User: The binder covers a surface made up of the target's N-terminus, the end of a helix, and neighbouring strands and loops. The target is a DUF4258 domain-containing protein from Pseudomonadota, and the binder is a nanobody, numbered sequentially.

Target: MIRYDTHAEFQIVRRGIPLAWVEETLASPDETEVKDSKRSFLKCYTERGKMLRVVVRESDPRYVITAYFDRRKPCA

Starting nanobody: QVQLVESGGGLVQPGGSLRLSCAASGFTLRRAFMYWVRQAPGKGPEWLSHMIGAGGYEKYTDSVKGRFTISRDNAKNTLYLQMNSLKPDDTAVYYCVAAPFSSPGGEYWGQGTQVTVSS

Predicted complex (target, then binder):
Amino acid sequence: MIRYDTHAEFQIVRRGIPLAWVEETLASPDETEVKDSKRSFLKCYTERGKMLRVVVRESDPRYVITAYFDRRKPCA
Amino acid sequence: QVQLVESGGGLVQPGGSLRLSCAASGFTLRRAFMYWVRQAPGKGPEWLSHMIGAGGYEKYTDSVKGRFTISRDNAKNTLYLQMNSLKPDDTAVYYCVAAPFSSPGGEYWGQGTQVTVSS
Repeated sequence: MIRYDTHAEFQIVRRGIPLAWVEETLASPDETEVKDSKRSFLKCYTERGKMLRVVVRESDPRYVITAYFDRRKPCA
Repeated sequence: QVQLVESGGGLVQPGGSLRLSCAASGFTLRRAFMYWVRQAPGKGPEWLSHMIGAGGYEKYTDSVKGRFTISRDNAKNTLYLQMNSLKPDDTAVYYCVAAPFSSPGGEYWGQGTQVTVSS
């Protein structure tokens, strides 16, 4: 089961990000990367024209730290 | 219902290789966090490796890094552990563990498969 760090779920929903999109991004990412000891999974959502970035703990990917649309990563 | 069935264990000499399989049913492997765990006699469980079933991310504990490879075949809904350069200290029961993305109850364990590394 996907778990959310303290306040992460609330803030993701507040940003207008469906939790189903967090799950889809983990299941079928377009891109992954590691930055600052954190793992990111990225997926293009054409409805928003941007890549959704889901950030998880490096030690256990079950734990979502945050998710947001990355303005520096437009969909192609 | 979620079910995990490990296979491929057995007796092998030091330096040998084995490939463990874990056939999953009741969930899609692509939509799960997947783990290999072993338990040697008289020791606590050791979490060896994990991946997200979609692929693109794999992690290993130091004791097996470079010798073991976690992989999957999403079409067969099956997780694998390739074990090379086996040592007597690798003797244990090996478990497949799954944490499906949306399934309640946390994680599911298979029955385990015995690996014995001995002359």

What do the answers rest on?

Model: Every structure and binding outcome here is computed, not measured. Each mutant is built on the incumbent, the best design so far, and replaces it only by doing better.

User: The binder's R30, in CDR1, hydrogen-bonds to the backbone of target A27. Its Y57, in CDR2, lies against target R39, F41 and P61 and bonds to the E58 backbone. Would R30S with Y57R lose grip?

Model: Yes, the predicted grip loosens greatly, with no dependable pose. Serine may be too short, or arginine may repel target R39, but this mutant cannot separate the two.

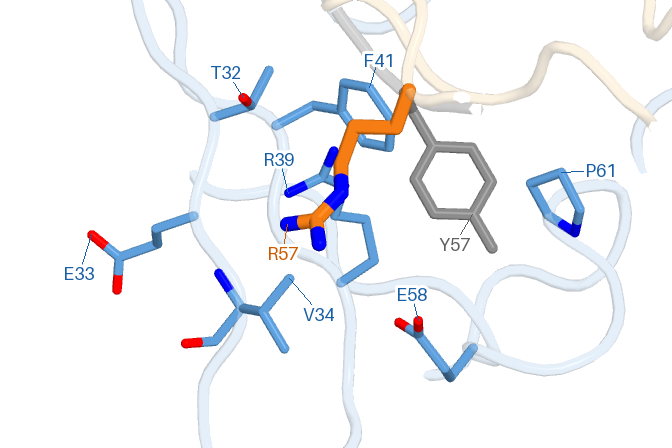
Y57R overlaid on the earlier pose near target R39, F41, E58 and P61, with the old side chain gray, the new one orange and target residues blue. Here and below, any dashes link polar atoms that lie close in one sampled model; the description keeps to bonds found in a majority of the models.

User: R31, in CDR1, touches target A27 and forms a salt bridge with E23. Is R31Y at least as good as the incumbent?

Model: No, it is predicted to fall short, and its placement is uncertain. Tyrosine probably cannot replace a positive charge facing an acidic helix.

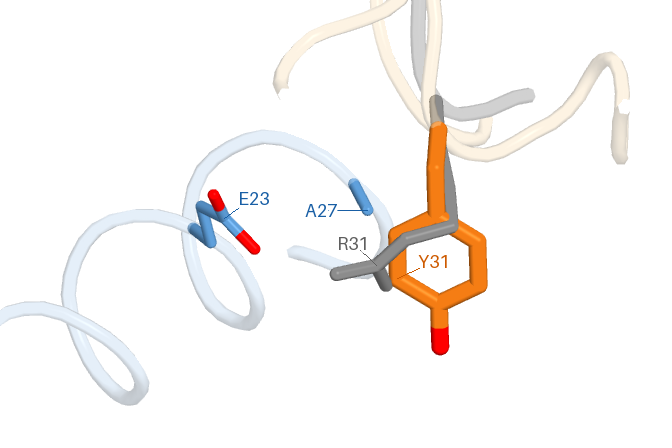
R31Y beside target E23 and A27.

User: Y35, in CDR1, hydrogen-bonds to target D60 and R62. Could Y35W give a tighter hold?

Model: No, the modelled hold stays similar, so the incumbent stands. Tryptophan rests against target R62, and binder K59 gains packing with target E58, perhaps offsetting the lost hydrogen bonds.

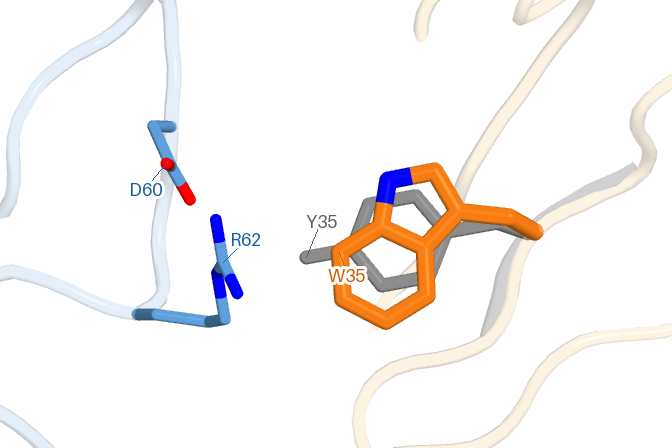
Y35W beside target D60 and R62.

User: F33, in CDR1, sits against target I2, P61 and R62, while G106, in CDR3, grazes target M1. Would F33Y with G106Y strengthen the grip?

Model: No, the predicted grip is far weaker, and no clear binding mode emerges. Either added bulk could crowd the interface.

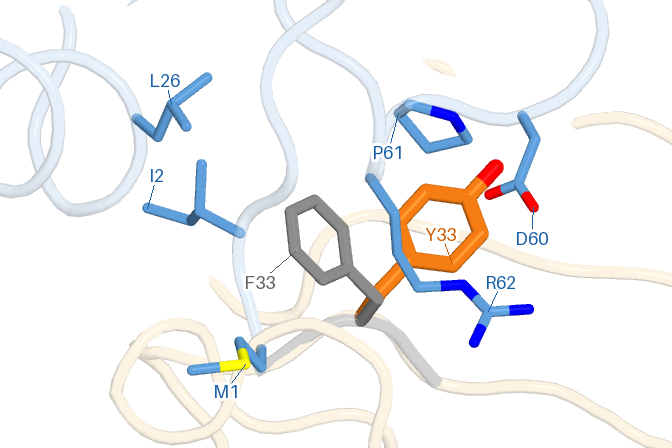
F33Y overlaid on the earlier pose near target I2, P61 and R62.

User: In CDR3, P100 and F101 make backbone hydrogen bonds with the backbones of target M1 and I2. F101 also nestles against target I2, E23, L26 and A27. True or false: P100M with F101N weakens binding.

Model: True, predicted binding is much weaker, without a reliable pose. Losing proline's rigidity or phenylalanine's hydrophobic ring might each unsettle that backbone pairing.

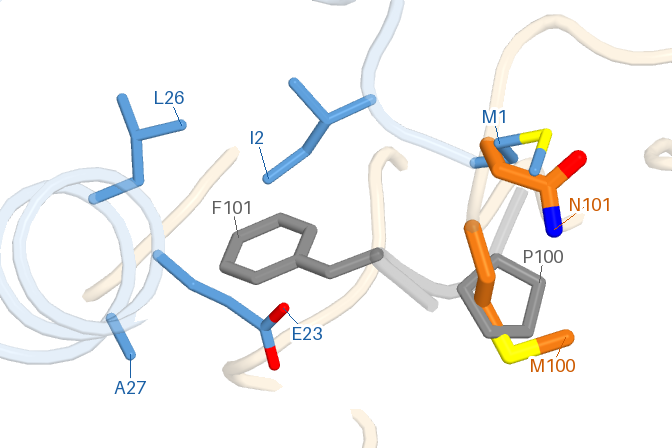
P100M and F101N overlaid on the earlier pose near target M1, I2, L26 and A27.

User: How does F101L alone, at that same patch around target I2 and L26, change binding?

Model: It sharply erodes predicted binding and leaves the docking unresolved. Leucine is hydrophobic too, so the site probably needs the ring's size or flat shape.

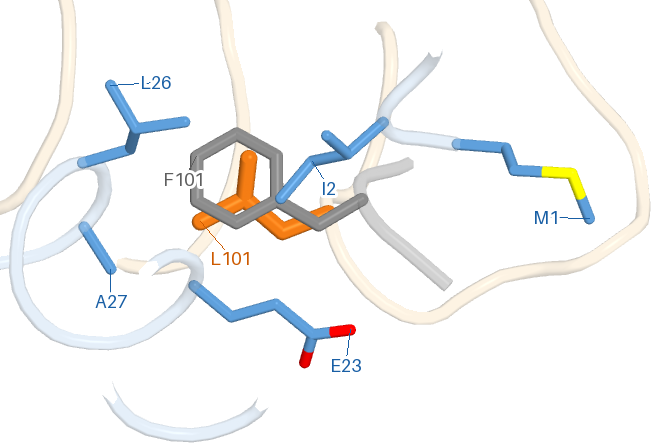
F101L among target I2, E23, L26 and A27.

User: S103, in CDR3, only brushes target M1. Would S103D lose grip?

Model: Yes, the computed grip is far looser, with no trustworthy pose. So slight a contact does not explain this, though the loop may tolerate a charge here poorly.

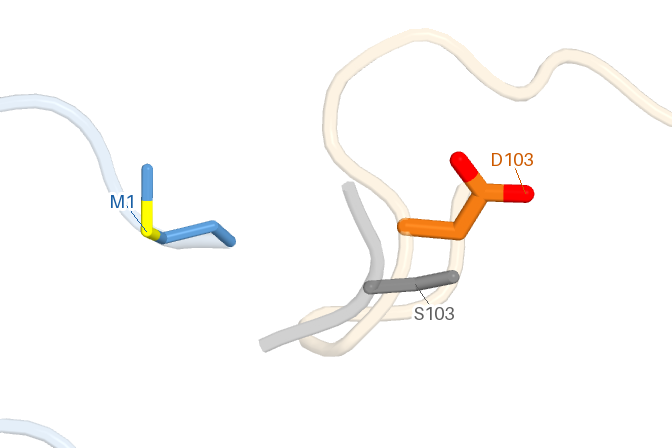
S103D beside target M1.

User: Does F101E, replacing the ring that lies on target I2, E23, L26 and A27, clear the incumbent's bar?

Model: No, it is predicted to fall far short and finds no settled position. It would presumably bury a negative charge in a greasy patch beside target E23.

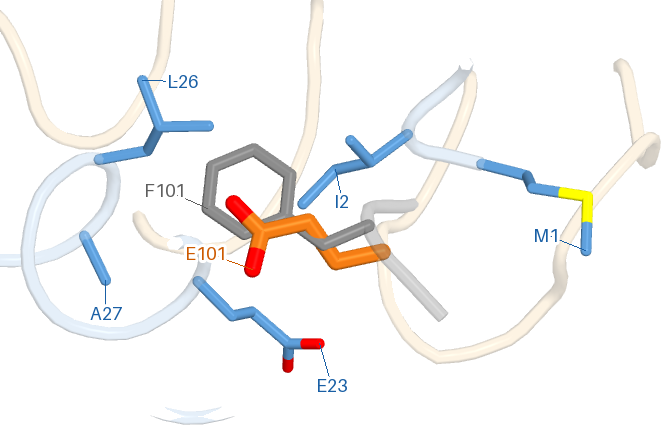
F101E overlaid on the earlier pose near target I2, E23, L26 and A27.

User: G106 hardly reaches target M1. Could G106D tighten the hold?

Model: No, the modelled hold is much looser and the pose unreliable. The contacts offer no explanation, but CDR3 may need glycine's flexibility or small size.

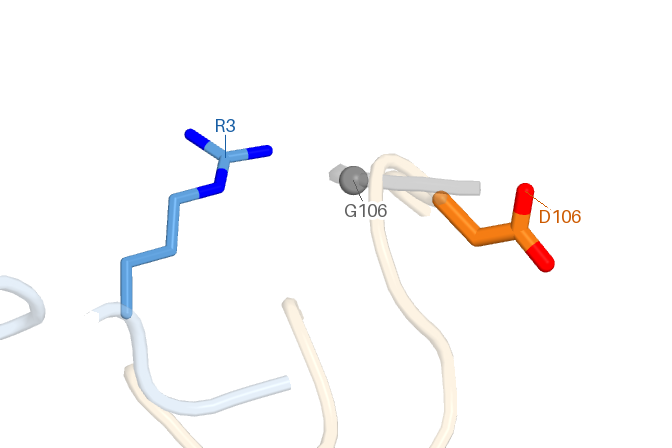
G106D near target R3.

User: Would Y57H, changing the ring against target R39, F41 and P61, strengthen the grip?

Model: No, the predicted grip weakens. The model cannot place this mutant with confidence, so why histidine suits the site poorly is unclear.

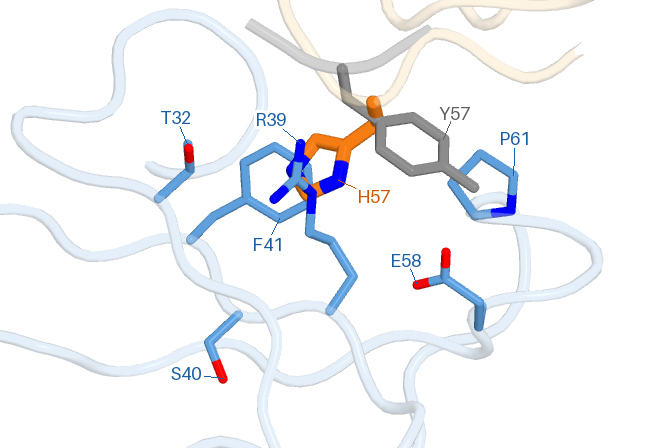
Y57H overlaid on the earlier pose near target R39, F41, E58 and P61.

User: I52, in CDR2, leans on target F41 and P61. True or false: I52V makes a weaker binder.

Model: False, it is predicted to be stronger and becomes the incumbent. Valine keeps both contacts, while binder A54 trades packing on target A27 for a hydrogen bond between their backbones. The smaller side chain may let CDR2 settle more comfortably.

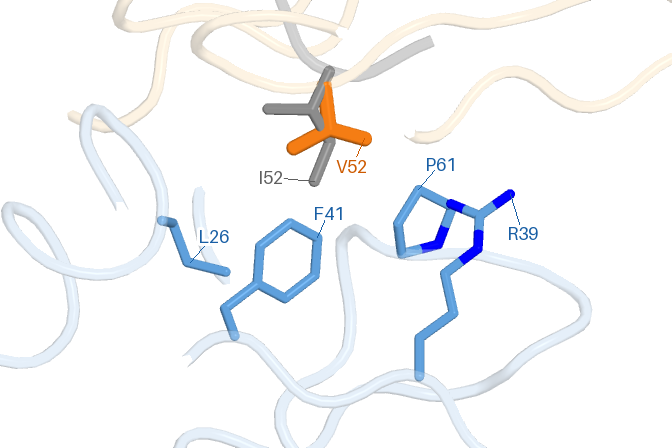
I52V beside target F41 and P61.

User: R31 now pairs with target E23 and E24 and touches A27, while F101 still lies on target I2, E23, L26 and A27. What does R31Y with F101L do?

Model: It severely erodes predicted binding, leaving no credible pose. Each mutation hurt alone, and valine at 52 apparently cannot make up for losing both charge and ring.

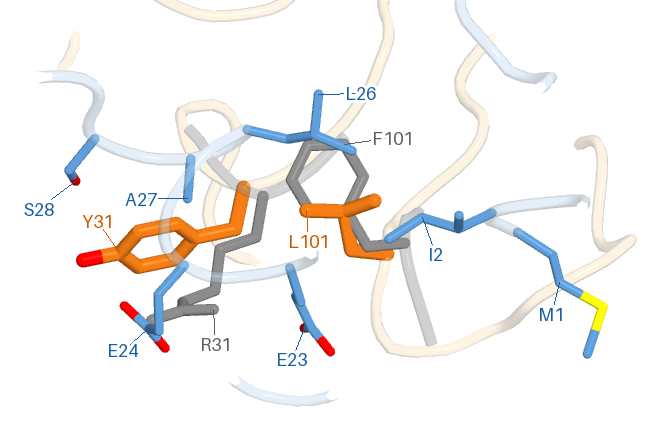
R31Y and F101L overlaid on the earlier pose near target I2, E23, E24, L26 and A27.

User: In the incumbent, R30 rests on target A27. Would R30K lose grip?

Model: No, the expected grip is about the same, and R30 stays. Lysine scarcely meets target A27, while binder K59 gains a salt bridge with target E58. Arginine itself seems dispensable here.

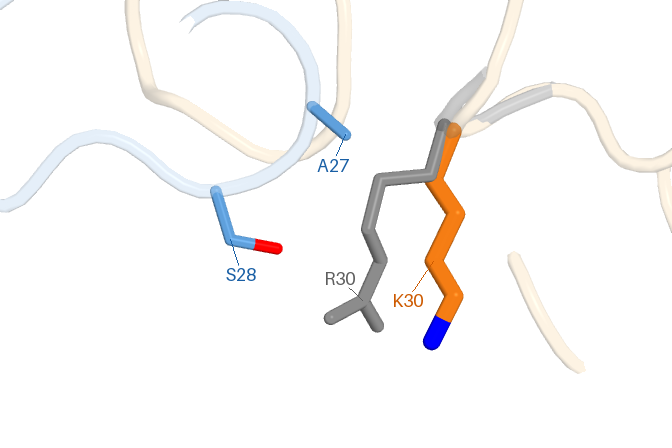
R30K near target A27 and S28.

User: F33 still contacts target I2, P61 and R62. Does F33Y alone measure up to the incumbent?

Model: No, it falls far short in the prediction, with no convincing pose. Only a hydroxyl is added, which suggests a snug site with no room or partner for it.

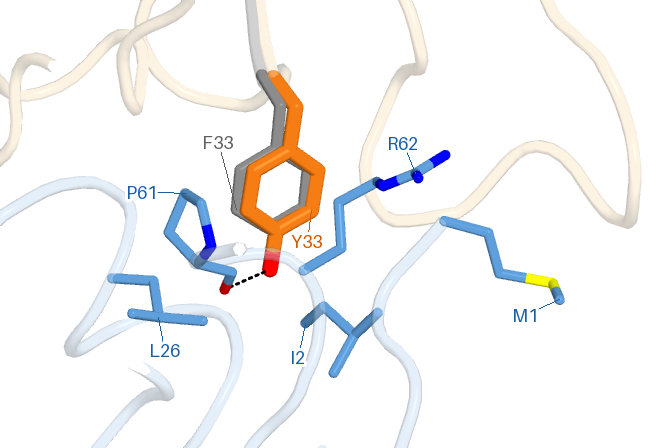
F33Y among target I2, P61 and R62.

User: Y57 currently lies against target R39 and F41. Could Y57Q give a tighter hold?

Model: No, the computed hold is similar, so Y57 stays. Glutamine touches target T32 and V34, and its backbone bonds to R39, while binder K59 loses a bond to the target E58 backbone. A flexible side chain can apparently find alternative contacts here.

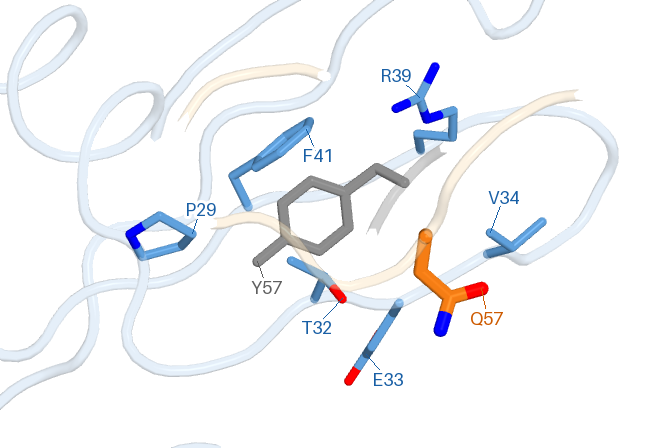
Y57Q near target T32, V34, R39 and F41.

User: Y35 hydrogen-bonds to target R62, and A99, in CDR3, just skims target M1 and R62. Would Y35W with A99E strengthen the grip?

Model: Yes, predicted binding strengthens, and both mutations enter the incumbent. E99 forms salt bridges with target R3 and R62 and bonds to the M1 backbone, while W35 lies against R62. Several CDR2 contacts also shift. Y35W alone was neutral on the starting design, so the glutamate between two arginines is the likelier cause, though it is never tested alone.

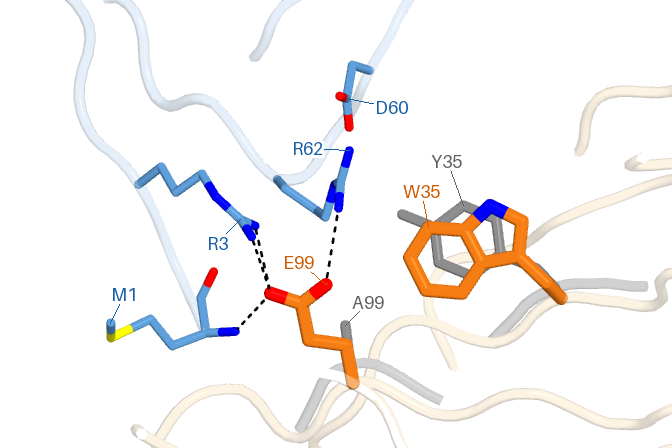
A99E and Y35W near target M1, R3, D60 and R62.

User: P104, in CDR3, makes only glancing contact with target M1. True or false: P104S weakens binding.

Model: False, modelled binding is stronger, and this is the new incumbent. Serine makes no lasting target contact, and binder S102 loses a hydrogen bond to target E23, so the contacts do not explain the gain. Removing proline may let the loop relax.

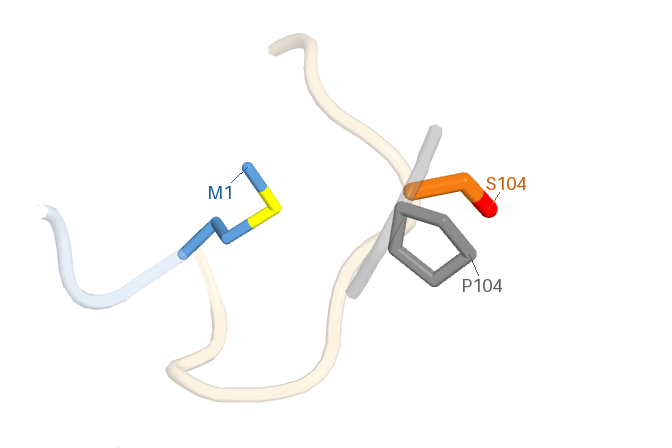
P104S near target M1.

User: The backbone of G56, in CDR2, hydrogen-bonds to target R39. How does G56F change binding?

Model: It erodes predicted binding. The ring reaches target P29 and T32, but the R39 bond disappears, and binder Y57 moves off target E58 and P61 onto F41. The added bulk probably displaces CDR2.

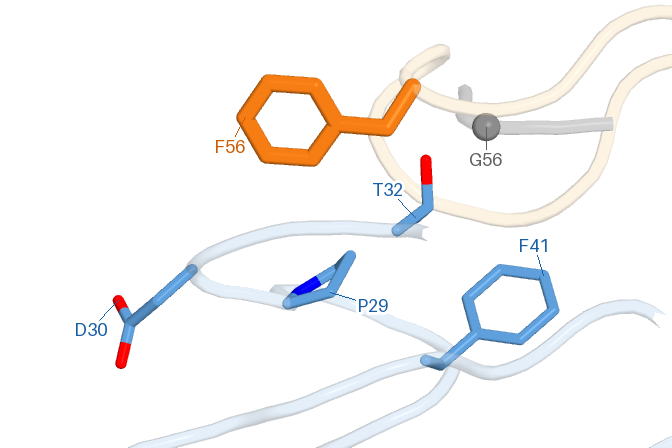
G56F near target P29, T32 and F41.

User: V52 touches target F41 and P61, and S103 now hydrogen-bonds to the target M1 backbone. Would V52L with S103G lose grip?

Model: Yes, the predicted grip loosens. Leucine keeps target F41 but loses P61, and glycine has no stable target contact. Either loss could be responsible.

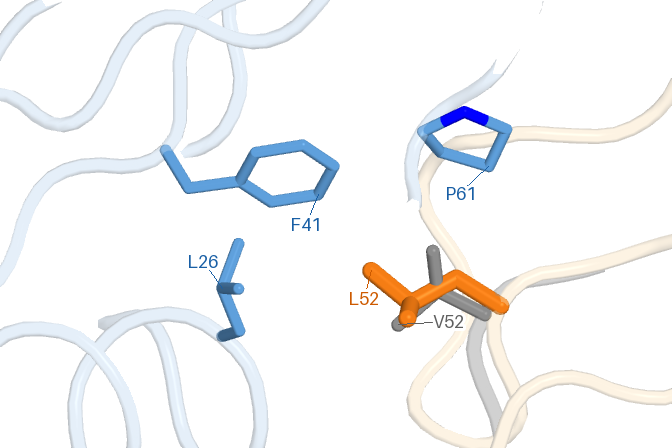
V52L near target L26, F41 and P61.

User: Which design comes out best?

Model: The one carrying Y35W, I52V, A99E and P104S. It is predicted to bind far better than the start, though its modelled interface is only moderately confident.

Best design: QVQLVESGGGLVQPGGSLRLSCAASGFTLRRAFMWWVRQAPGKGPEWLSHMVGAGGYEKYTDSVKGRFTISRDNAKNTLYLQMNSLKPDDTAVYYCVAEPFSSSGGEYWGQGTQVTVSS

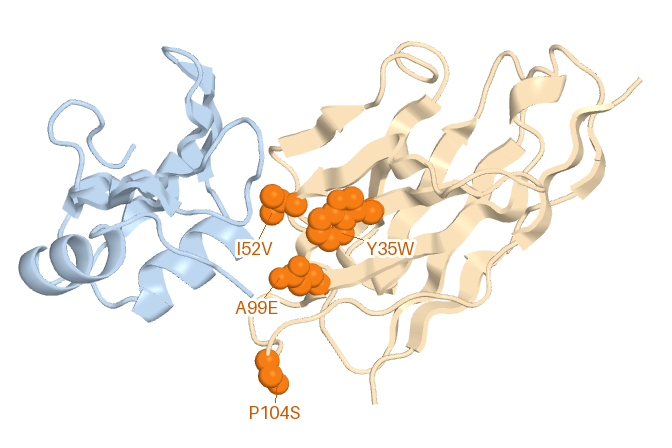
The whole final complex, with the target pale blue, the binder pale orange and side chains that differ from the start as orange spheres.

User: What does this target want from a binder?

Model: The predictions favor phenylalanine at binder 101, against target I2, L26 and A27, and at binder 33, against target I2, P61 and R62. The backbone of binder 100 and 101 pairs with the target's N-terminus. Charges complement the target on either side, with R31 facing its E23 and E24, and E99 probably helping between its R3 and R62.

In CDR2, they favor valine at 52 against target F41 and P61, and glycine at 56. In CDR3, they favor serine at 103 and 104 and glycine at 106. There is some latitude for arginine or lysine at 30, tyrosine or tryptophan at 35, and tyrosine or glutamine at 57.

They argue against leucine or glutamate at 101, tyrosine at 31 or 33, phenylalanine at 56, histidine at 57, and aspartate at 103 or 106.